# Reading a nanobody's interface with an EthD family reductase

We began with a nanobody that rested all three of its binding loops against an EthD family reductase from Spongiibacter, covering a surface made of helix, loop and strand.

The target sequence: MIKVSISYFRSDDGCFDHDYYLSTHIPMVKEVLGDVCVRCEIDKGMFGAKSEQQAEVVAAVQLYVTSVDDFNEKFSVAQKAIIRDIKNYTNIMPSMQFSEVVSL

The starting nanobody: EVQLVESGGGLVQAGESLRLSCAASGSLFLFIEMGWYRQPPGKQREGVAAIMFWGFTKYAESVKGRFAISKANAKNTVYLQMNSLRPEDTAVYYCKVELVDDDYWGQGTQVTVSS

Folding the sequences together gives this model.
């Protein structure tokens, strides 16, 4: 099983609309992926591990998908609409990583 | 506003390699696709290779296994490594960047492959 990790890192002038992300953007992404997305976890950053440290990751989503190829096939069909929607909730460039889930 | 500058074209013999570069100036926030198109003599412009926002690559069937696209984020530069060149690869090669609101094209760089 493959995990798609999408993270938004804190920056001095970064803004992030968590309500829009949760209620509008992620539902759109899940509809595009359909059965390819078997699990979705959405994170809102709280704080860092050090005293009074702000969270390095402001927001994140973990998409558990059937394969890299399946994700790419579904996402590429709608990528323009998904990417265009990003500016409705943030000015932060997302960071994306694919990982193999080796243990649950 | 984005401006694209291609470099690396030239005249080579069949079987040789070239590396094209495309340096972008301006903001690439939320690019959809960066890639290379080519226009062979007397033919329509055709897609060659692309790299998506997510890092996935696509290739024209005619160049698979010979060409490789990559991106250097720190330099806002996309590359096309062209190996095992053939005379039919002769074309003007264009860099393209697709953003959510508009597309940007380079001026083109000539690649000529002689037998």
């Amino acid at each position: 099983m493959i995990k798609v990790s999408i993270s938004y890192f804190r920056s001095d002038d970064g803004c992030f609309d968590h309500d829009y992300y949760l209620s509008t953007h992620i539902p759109m992404v899940k509809e595009v992926l359909g059965d390819v997305c078997v699990r979705c976890e959405i994170d809102k950053g709280m704080f860092g591990a050090k005293s009074e440290q702000q969270a390095e990751v402001v927001a994140a989503v973990q998409l558990y998908v059937t394969s890299v190829d399946d994700f790419n096939e579904k996402f590429s069909v709608a990528q323009k609409a998904i990417i265009r929607d990003i500016k409705n909730y943030t000015n932060i460039m997302p960071s994306m990583q694919f990982s193999e889930v080796v243990s649950l | 506003e984005v401006q694209l500058v291609e470099s690396g074209g030239g005249l080579v013999q069949a079987g040789e390699s070239l590396r094209l570069s495309c340096a972008a100036s301006g903001s690439l926030f939320l690019f959809i696709e960066m890639g290379w198109y080519r226009q062979p003599p007397g033919k329509q412009r055709e897609g060659v290779a692309a790299i998506m926002f997510w890092g996935f690559t696509k290739y024209a069937e005619s160049v698979k296994g010979r060409f490789a696209i990559s991106k250097a984020n720190a330099k806002n530069t996309v590359y096309l490594q062209m190996n095992s060149l053939r005379p039919e690869d002769t074309a003007v090669y264009y860099c393209k960047v697709e953003l959510v609101d508009d597309d940007y094209w380079g001026q083109g760089t000539q690649v000529t492959v002689s037998s």

Numbering here runs sequentially along each chain, with no antibody scheme. In the binder's CDR1, Phe29 and Phe31 lay on the target loop around Met93, while Leu30 and Ile32 met the helical stretch from Gln79 to Lys87. In CDR2, Phe53, Trp54 and Phe56 covered a largely hydrophobic patch that included target Phe75 and Met96. In CDR3, Val100 sat against the helix, flanked by salt bridges from Glu98 and Asp101.

Every structure and outcome that follows reflects a prediction model's view of the interface, and none was measured in a lab. Each mutant was made from the current lead, the best design up to that point, and compared with it.

## 1. Val100Phe

The binder's Val100 lay against target Ile83 and Arg84, with a backbone hydrogen bond to the arginine. As long as Val100Phe was included, the binder was predicted to underperform the current lead, so valine stayed.

Phenylalanine kept those contacts, but the binder's Leu30 and Asp101 both lost hold of target Lys87. The larger ring may have displaced its neighbours, costing a salt bridge without finding a new partner.

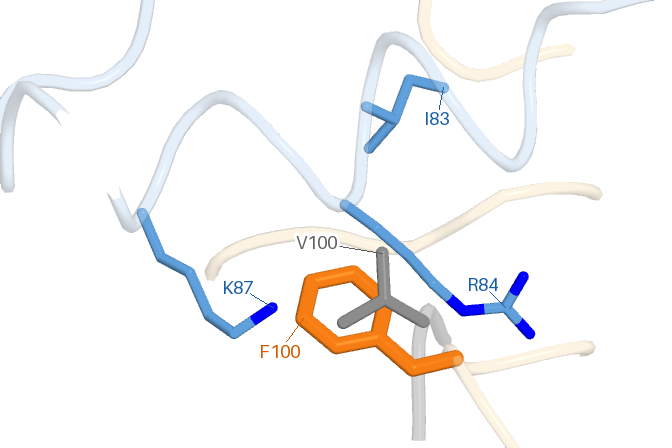
Val100Phe, with the old side chain in gray, the new one in orange, and target Ile83, Arg84 and Lys87 in blue. These views use one predicted model apiece and draw its polar contacts as dashes; a bond that most other predictions lack is treated as absent in the text.

## 2. Leu30Phe

In CDR1, Leu30 rested on target Ile86 and Lys87. With Leu30Phe, the modelled complex seemed more loosely bound, and the substitution was dropped.

The ring reached the same residues, so the contacts alone did not explain the decline. Perhaps a flat, rigid side chain fitted this part of the helix less comfortably than a branched one.

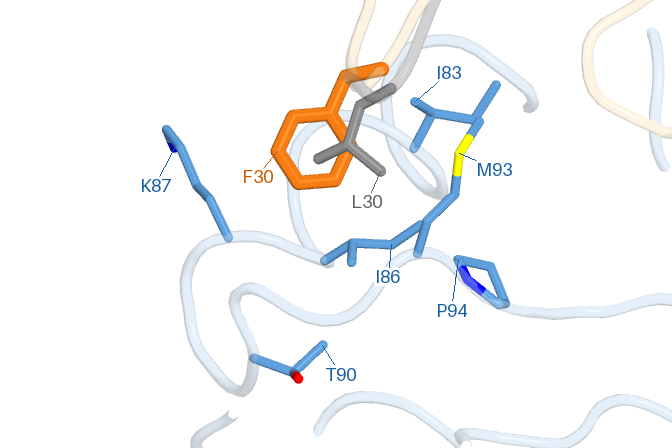
Leu30Phe near target Ile83, Ile86, Lys87 and Met93.

## 3. Leu30Val and Phe31Tyr

This mutant changed both Leu30, beside target Ile86 and Lys87, and Phe31, which touched target Met93. When Leu30Val and Phe31Tyr were made, predicted binding stayed about where it was, and the lead did not change.

Val30 met target Ile83 and Ile86, while Tyr31 only grazed Ile83. The binder's Phe29 gained target Ile86 and its Trp54 gained Gln79, but the salt bridge to target Lys87 disappeared. New packing may have offset the losses.

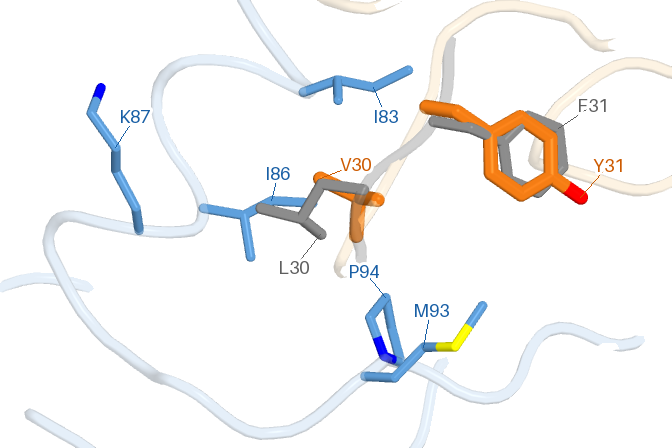
Leu30Val and Phe31Tyr with target Ile83, Ile86, Lys87 and Met93.

## 4. Val100Ile and Asp101Gln

Back in CDR3, Val100 touched target Ile83 and Arg84, and Asp101 paired with target Lys87. Carrying Val100Ile and Asp101Gln, the binder was expected to fall short of the current lead, and neither was kept.

Ile100 retained the backbone hydrogen bond but traded target Ile83 for Lys87. Gln101 found no lasting partner, and CDR1's Leu30 and Phe31 let go of target Lys87 and Met93, respectively. Removing a negative charge beside a basic helix was a plausible cost, though the isoleucine could also have contributed.

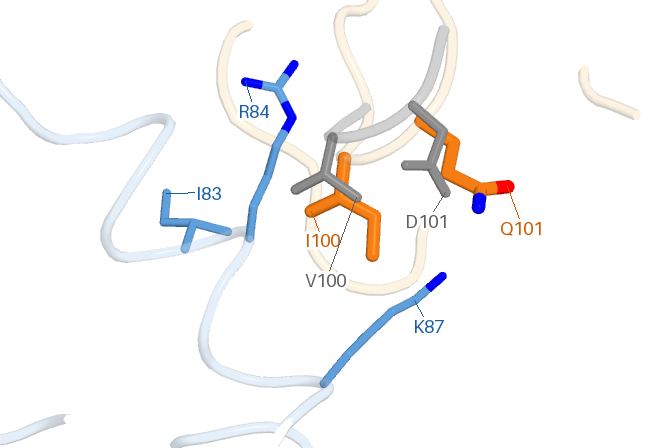
Val100Ile and Asp101Gln beside target Ile83, Arg84 and Lys87.

## 5. Glu98Trp and Val100Tyr

The binder's Glu98 formed a salt bridge with target Lys80, close to where Val100 met target Ile83 and Arg84. With Glu98Trp and Val100Tyr, the computed complex seemed far more loosely bound, and the pair was discarded.

The model could not place this binder reliably, leaving no new contacts to interpret. Tryptophan cannot replace a salt bridge, and the added rings may have crowded the helix.

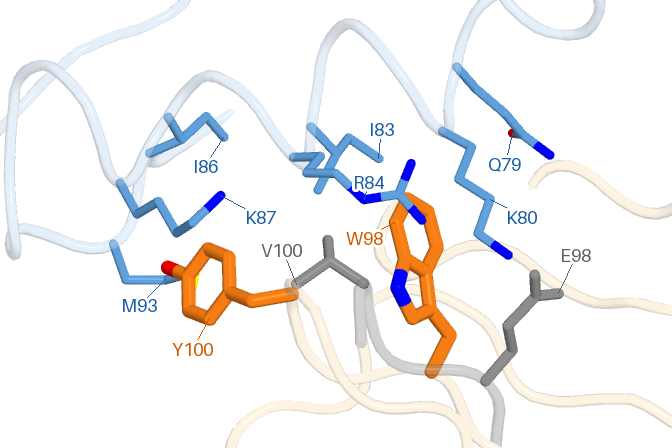
Glu98Trp and Val100Tyr with target Lys80, Ile83, Arg84 and Lys87.

## 6. Phe56Leu

In CDR2, Phe56 lay across target Val68, Phe71, Asn72 and Phe98. When Phe56Leu went into this binder, predicted binding more or less stayed put, and the lead kept phenylalanine.

Leucine merely brushed target Asn72, while the binder's Trp54 picked up target Phe98. Either that neighbour compensated, or Phe56 contributed less than its broad contact suggested.

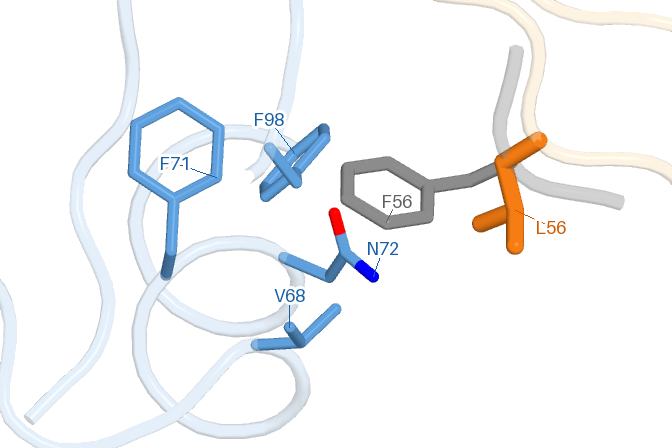
Phe56Leu among target Val68, Phe71, Asn72 and Phe98.

## 7. Phe31Thr

The binder's Phe31 leaned on target Met93. With Phe31Thr included, the binder was predicted to track the current lead closely, and it did not replace that lead.

The small, polar threonine made no consistent contact, while the binder's Trp54 gained target Gln79. A ring at position 31 therefore appeared dispensable.

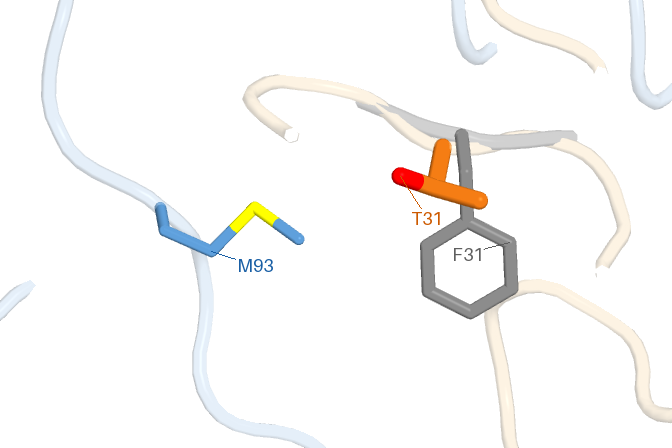
Phe31Thr next to target Met93.

## 8. Phe29Arg

The binder's Phe29 spread over the target loop at Asn91, Ile92 and Met93. With Phe29Arg, the modelled complex looked less tightly held, so the ring stayed.

Arginine only skimmed Asn91 and Met93. The binder's Leu30 shifted from target Lys87 to Met93, which Phe31 released, and Trp54 gained target Gln79 and a hydrogen bond to Asn72. Those gains apparently could not replace a ring lying flat on the loop.

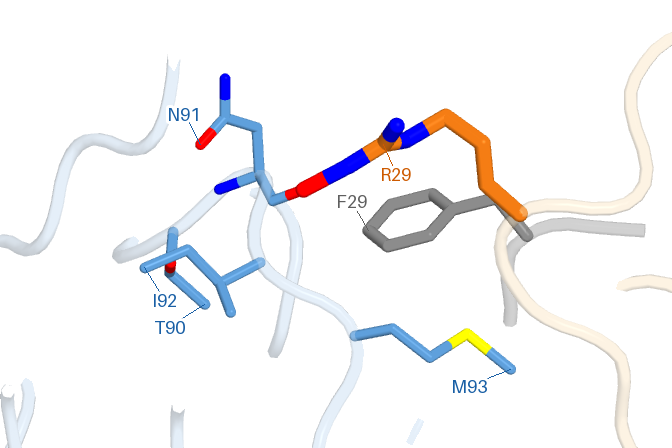
Phe29Arg by target Thr90, Asn91, Ile92 and Met93.

## 9. Phe29Met

Here the same binder ring, covering target Asn91 through Met93, gave way to methionine. Once Phe29Met was made, computed binding went down, and the mutant was set aside.

Methionine reached only Met93, and the binder's Leu30 and Phe31 lost target Lys87 and Met93, respectively. Taken with the arginine result, this suggested that the loop preferred an aromatic shape, and that hydrophobicity alone was insufficient.

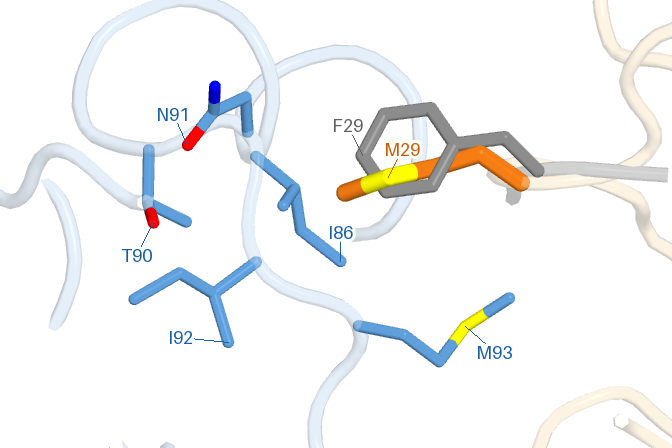
Phe29Met with target Asn91, Ile92 and Met93.

## 10. Phe29Ile and Ile32Tyr

While the binder's Phe29 covered that loop, its Ile32 sat against target Gln79, Lys80 and Ile83. As long as Phe29Ile and Ile32Tyr were present, the binder was predicted to trail the current lead by a wide margin. Neither went forward.

No trustworthy arrangement of the complex emerged. Losing the ring at 29 fitted the earlier pattern, but a bulky tyrosine against the helix could have mattered as much.

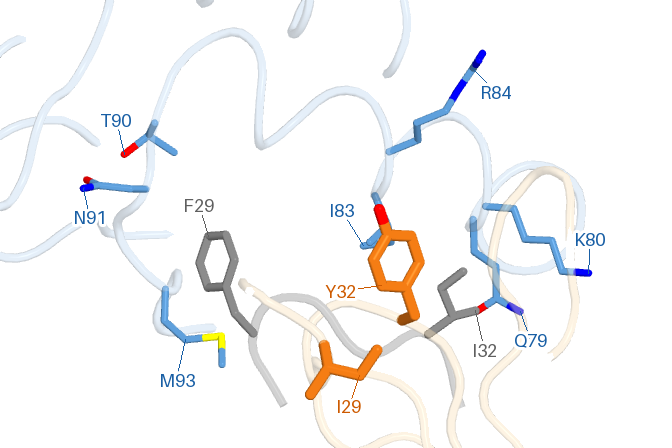
Phe29Ile and Ile32Tyr with target Gln79, Lys80, Ile83, Asn91 and Met93.

## 11. Ile32Leu and Met52Leu

The binder's Ile32 touched target Gln79, Lys80 and Ile83, whereas its Met52 scarcely reached Gln79. With Ile32Leu and Met52Leu, the predicted complex seemed about as tightly bound, leaving the lead unchanged.

Leu32 kept Lys80 and Ile83, and Leu52 took over Gln79. The binder's Trp54 added target Gln79 and Pro94, while Phe31 lost target Met93. These conservative substitutions seemed mostly to redistribute the packing.

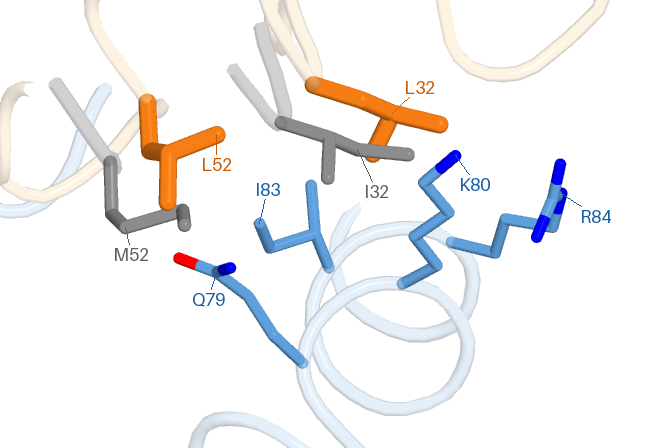
Ile32Leu and Met52Leu along target Gln79, Lys80, Ile83 and Arg84.

## 12. Phe31Trp

This substitution enlarged the binder's Phe31, whose partner was target Met93. When Phe31Trp was made, predicted binding went up, and this mutant became the current lead.

Tryptophan still rested on Met93, and the binder's Trp54 gained target Phe98. The broader ring may have settled the loops more favorably. Since threonine had been tolerated here, this looked like a bonus at a permissive position.

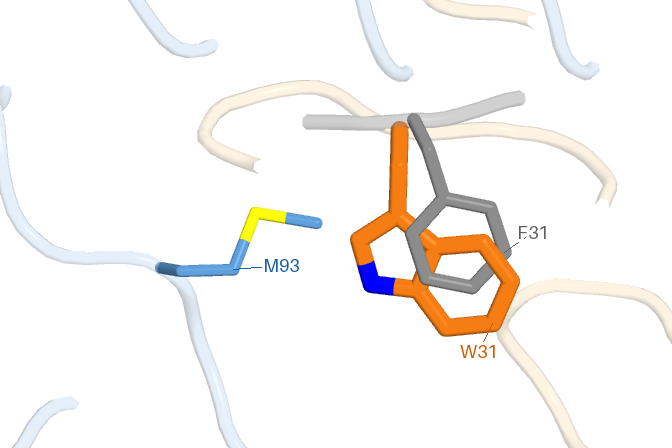
Phe31Trp beside target Met93.

## 13. Phe29Tyr and Ile32Arg

In the new lead, Phe29 touched target Ile86, Asn91 and Met93, and Ile32 still met target Gln79, Lys80 and Ile83. With Phe29Tyr and Ile32Arg included, the binder was expected to outbind the current lead, and both were carried forward alongside Trp31.

Tyr29 lay against target Lys87 and Asn91 and hydrogen-bonded to the backbone of Thr90. Arg32 hydrogen-bonded to target Gln79 and kept contact with Ile83 and Lys80, despite the lysine's like charge. The binder's Trp54 lost target Phe98. Each new side chain plausibly helped by adding a polar tip while preserving packing, but their contributions could not be separated.

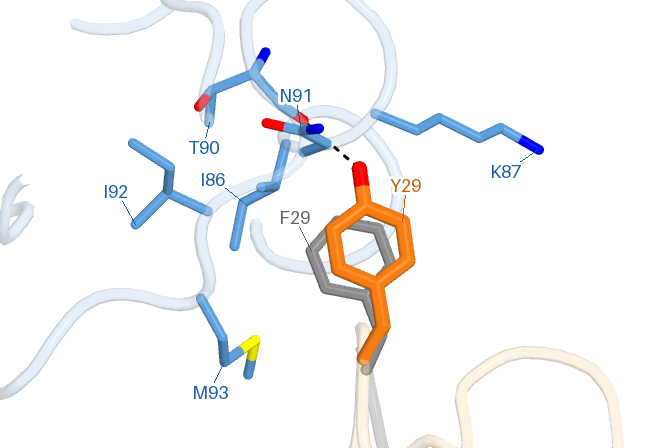
Phe29Tyr among target Lys87, Thr90, Asn91 and Met93.

## 14. Met52Tyr and Asp101Glu

By now the binder's Met52 had no stable partner, and its Asp101 paired with target Arg84. With Met52Tyr and Asp101Glu, the modelled complex seemed about as firmly held as before, so the pair was not adopted.

Tyr52 made no persistent contact either, while Glu101 bridged to both Arg84 and Lys87 of the target. The extra pairing brought no evident benefit, perhaps because surface salt bridges compete with water and a longer side chain costs more to immobilize.

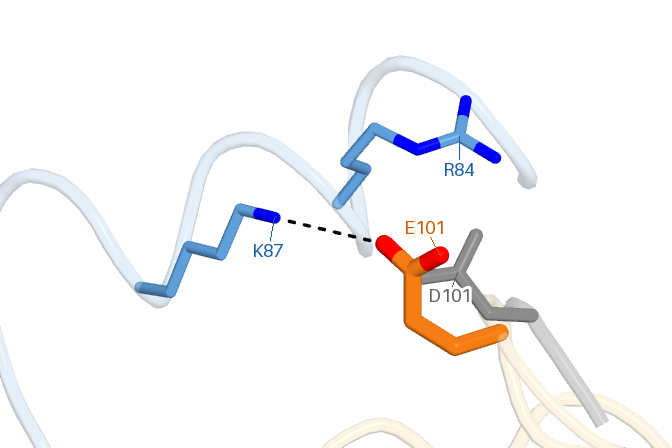
Asp101Glu with target Arg84 and Lys87.

## 15. Tyr29Phe and Trp54Ser

The binder's Tyr29 engaged target Lys87, Thr90 and Asn91. Its Trp54 nestled among target Phe71, Phe75, Ser76, Gln79 and Met96, hydrogen-bonding to Asn72. When Tyr29Phe and Trp54Ser were made, computed binding fell steeply, and both were rejected.

Ser54 kept the hydrogen bond but otherwise met only Phe75. Phe29 touched Asn91 and Met93, without the bond to Thr90. Because phenylalanine had served at 29 in earlier leads, losing the large tryptophan surface was the likelier cause, although it was not tested alone.

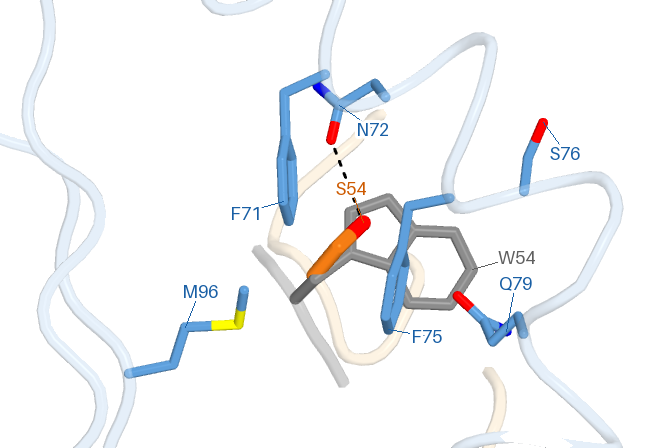
Trp54Ser among target Phe71, Asn72, Phe75, Ser76, Gln79 and Met96.

## 16. Phe53Met

The binder's Phe53 spanned target Ile83 on the helix and Met93 on the loop. As long as Phe53Met was included, the binder was predicted to fall far behind the current lead, so phenylalanine remained.

Methionine touched both residues and added target Pro94, while the binder's Trp54 lost its hydrogen bond to target Asn72. These modest changes hardly explained so large a drop. The rigid ring may have filled the space better and braced its neighbour.

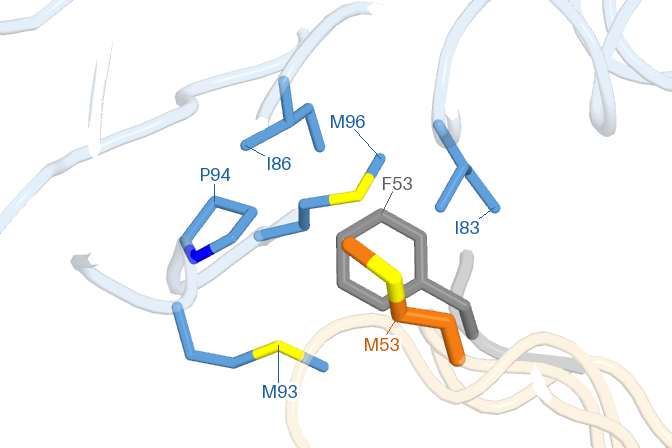
Phe53Met near target Ile83, Met93, Pro94 and Met96.

## 17. Trp31Leu and Met52Tyr

The binder's Trp31 rested on target Met93, and its Met52 had no regular contact. With Trp31Leu and Met52Tyr, the predicted complex seemed more tightly bound, and this mutant became the current lead.

Leu31 only grazed target Ile83 and Met93, but Tyr52 now reached Ser76. The binder's Tyr29, Phe53 and Trp54 gained target Met93, Met96 and Phe98, respectively, while Val100 lost its backbone hydrogen bond. A smaller residue at 31 may have let the surrounding rings settle closer. Tyr52 had brought no gain alongside Glu101, so context may have mattered, and neither substitution could take sole credit.

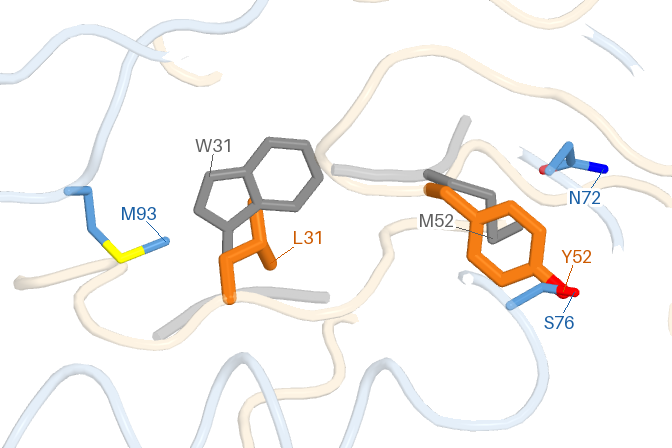
Trp31Leu and Met52Tyr with target Asn72, Ser76 and Met93.

## 18. Leu30Met

The binder's Leu30 now lay against target Ile83, Ile86 and Lys87. When Leu30Met was made, predicted binding went down, and leucine was retained.

Methionine had the same partners, so the contacts offered no explanation. With phenylalanine also disfavored and valine tolerated in a double mutant, this site seemed to prefer a compact, branched side chain.

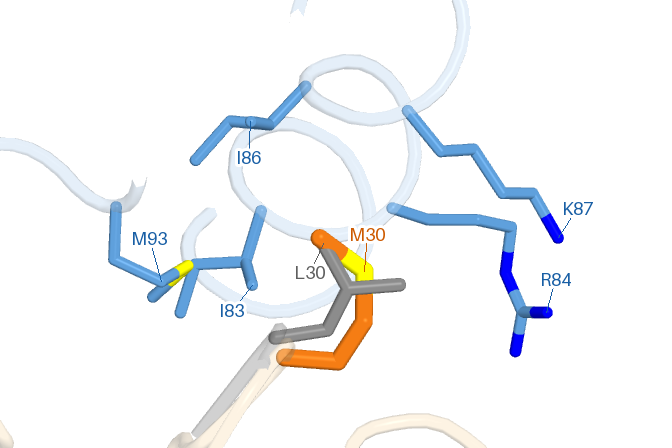
Leu30Met against target Ile83, Ile86 and Lys87.

## What this target wanted from a binder

The best design overall was mutant 17: EVQLVESGGGLVQAGESLRLSCAASGSLYLLREMGWYRQPPGKQREGVAAIYFWGFTKYAESVKGRFAISKANAKNTVYLQMNSLRPEDTAVYYCKVELVDDDYWGQGTQVTVSS

It carried Phe29Tyr, Phe31Leu (by way of tryptophan), Ile32Arg and Met52Tyr. It was predicted to bind far better than the starting nanobody, and its interface was modelled with confidence.

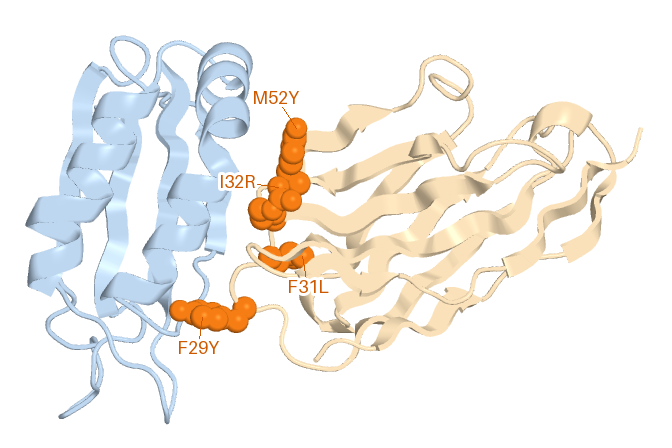
The whole final complex, with the target in pale blue, the binder in pale orange, and side chains that differ from the start as orange spheres.

The predictions favored an aromatic core in CDR2, with Phe53 spanning target Ile83 and Met93, and Trp54 covering target Phe75, Met96 and Phe98 while hydrogen-bonding to Asn72. In CDR1, they favored a ring at 29 against the target loop and a branched aliphatic residue at 30 against the helix. Tyr29 and Arg32 did well as a pair, although the arginine's hydrogen bond was absent from the final model. In CDR3, they favored a compact Val100 and an acid at 101 facing target Arg84 and Lys87.

Binder positions 31, 52 and 56 allowed more freedom, with Leu31 and Tyr52 the best combination seen. The changes to avoid, by these predictions, were removing the rings at 29 or 53, and probably 54, putting longer or bulkier residues at 30 or 100, and combining extra bulk in CDR3 with the loss of its acids. Touching the same target residues was often not enough, and the predictions appeared to favor side chains whose shape also suited the site.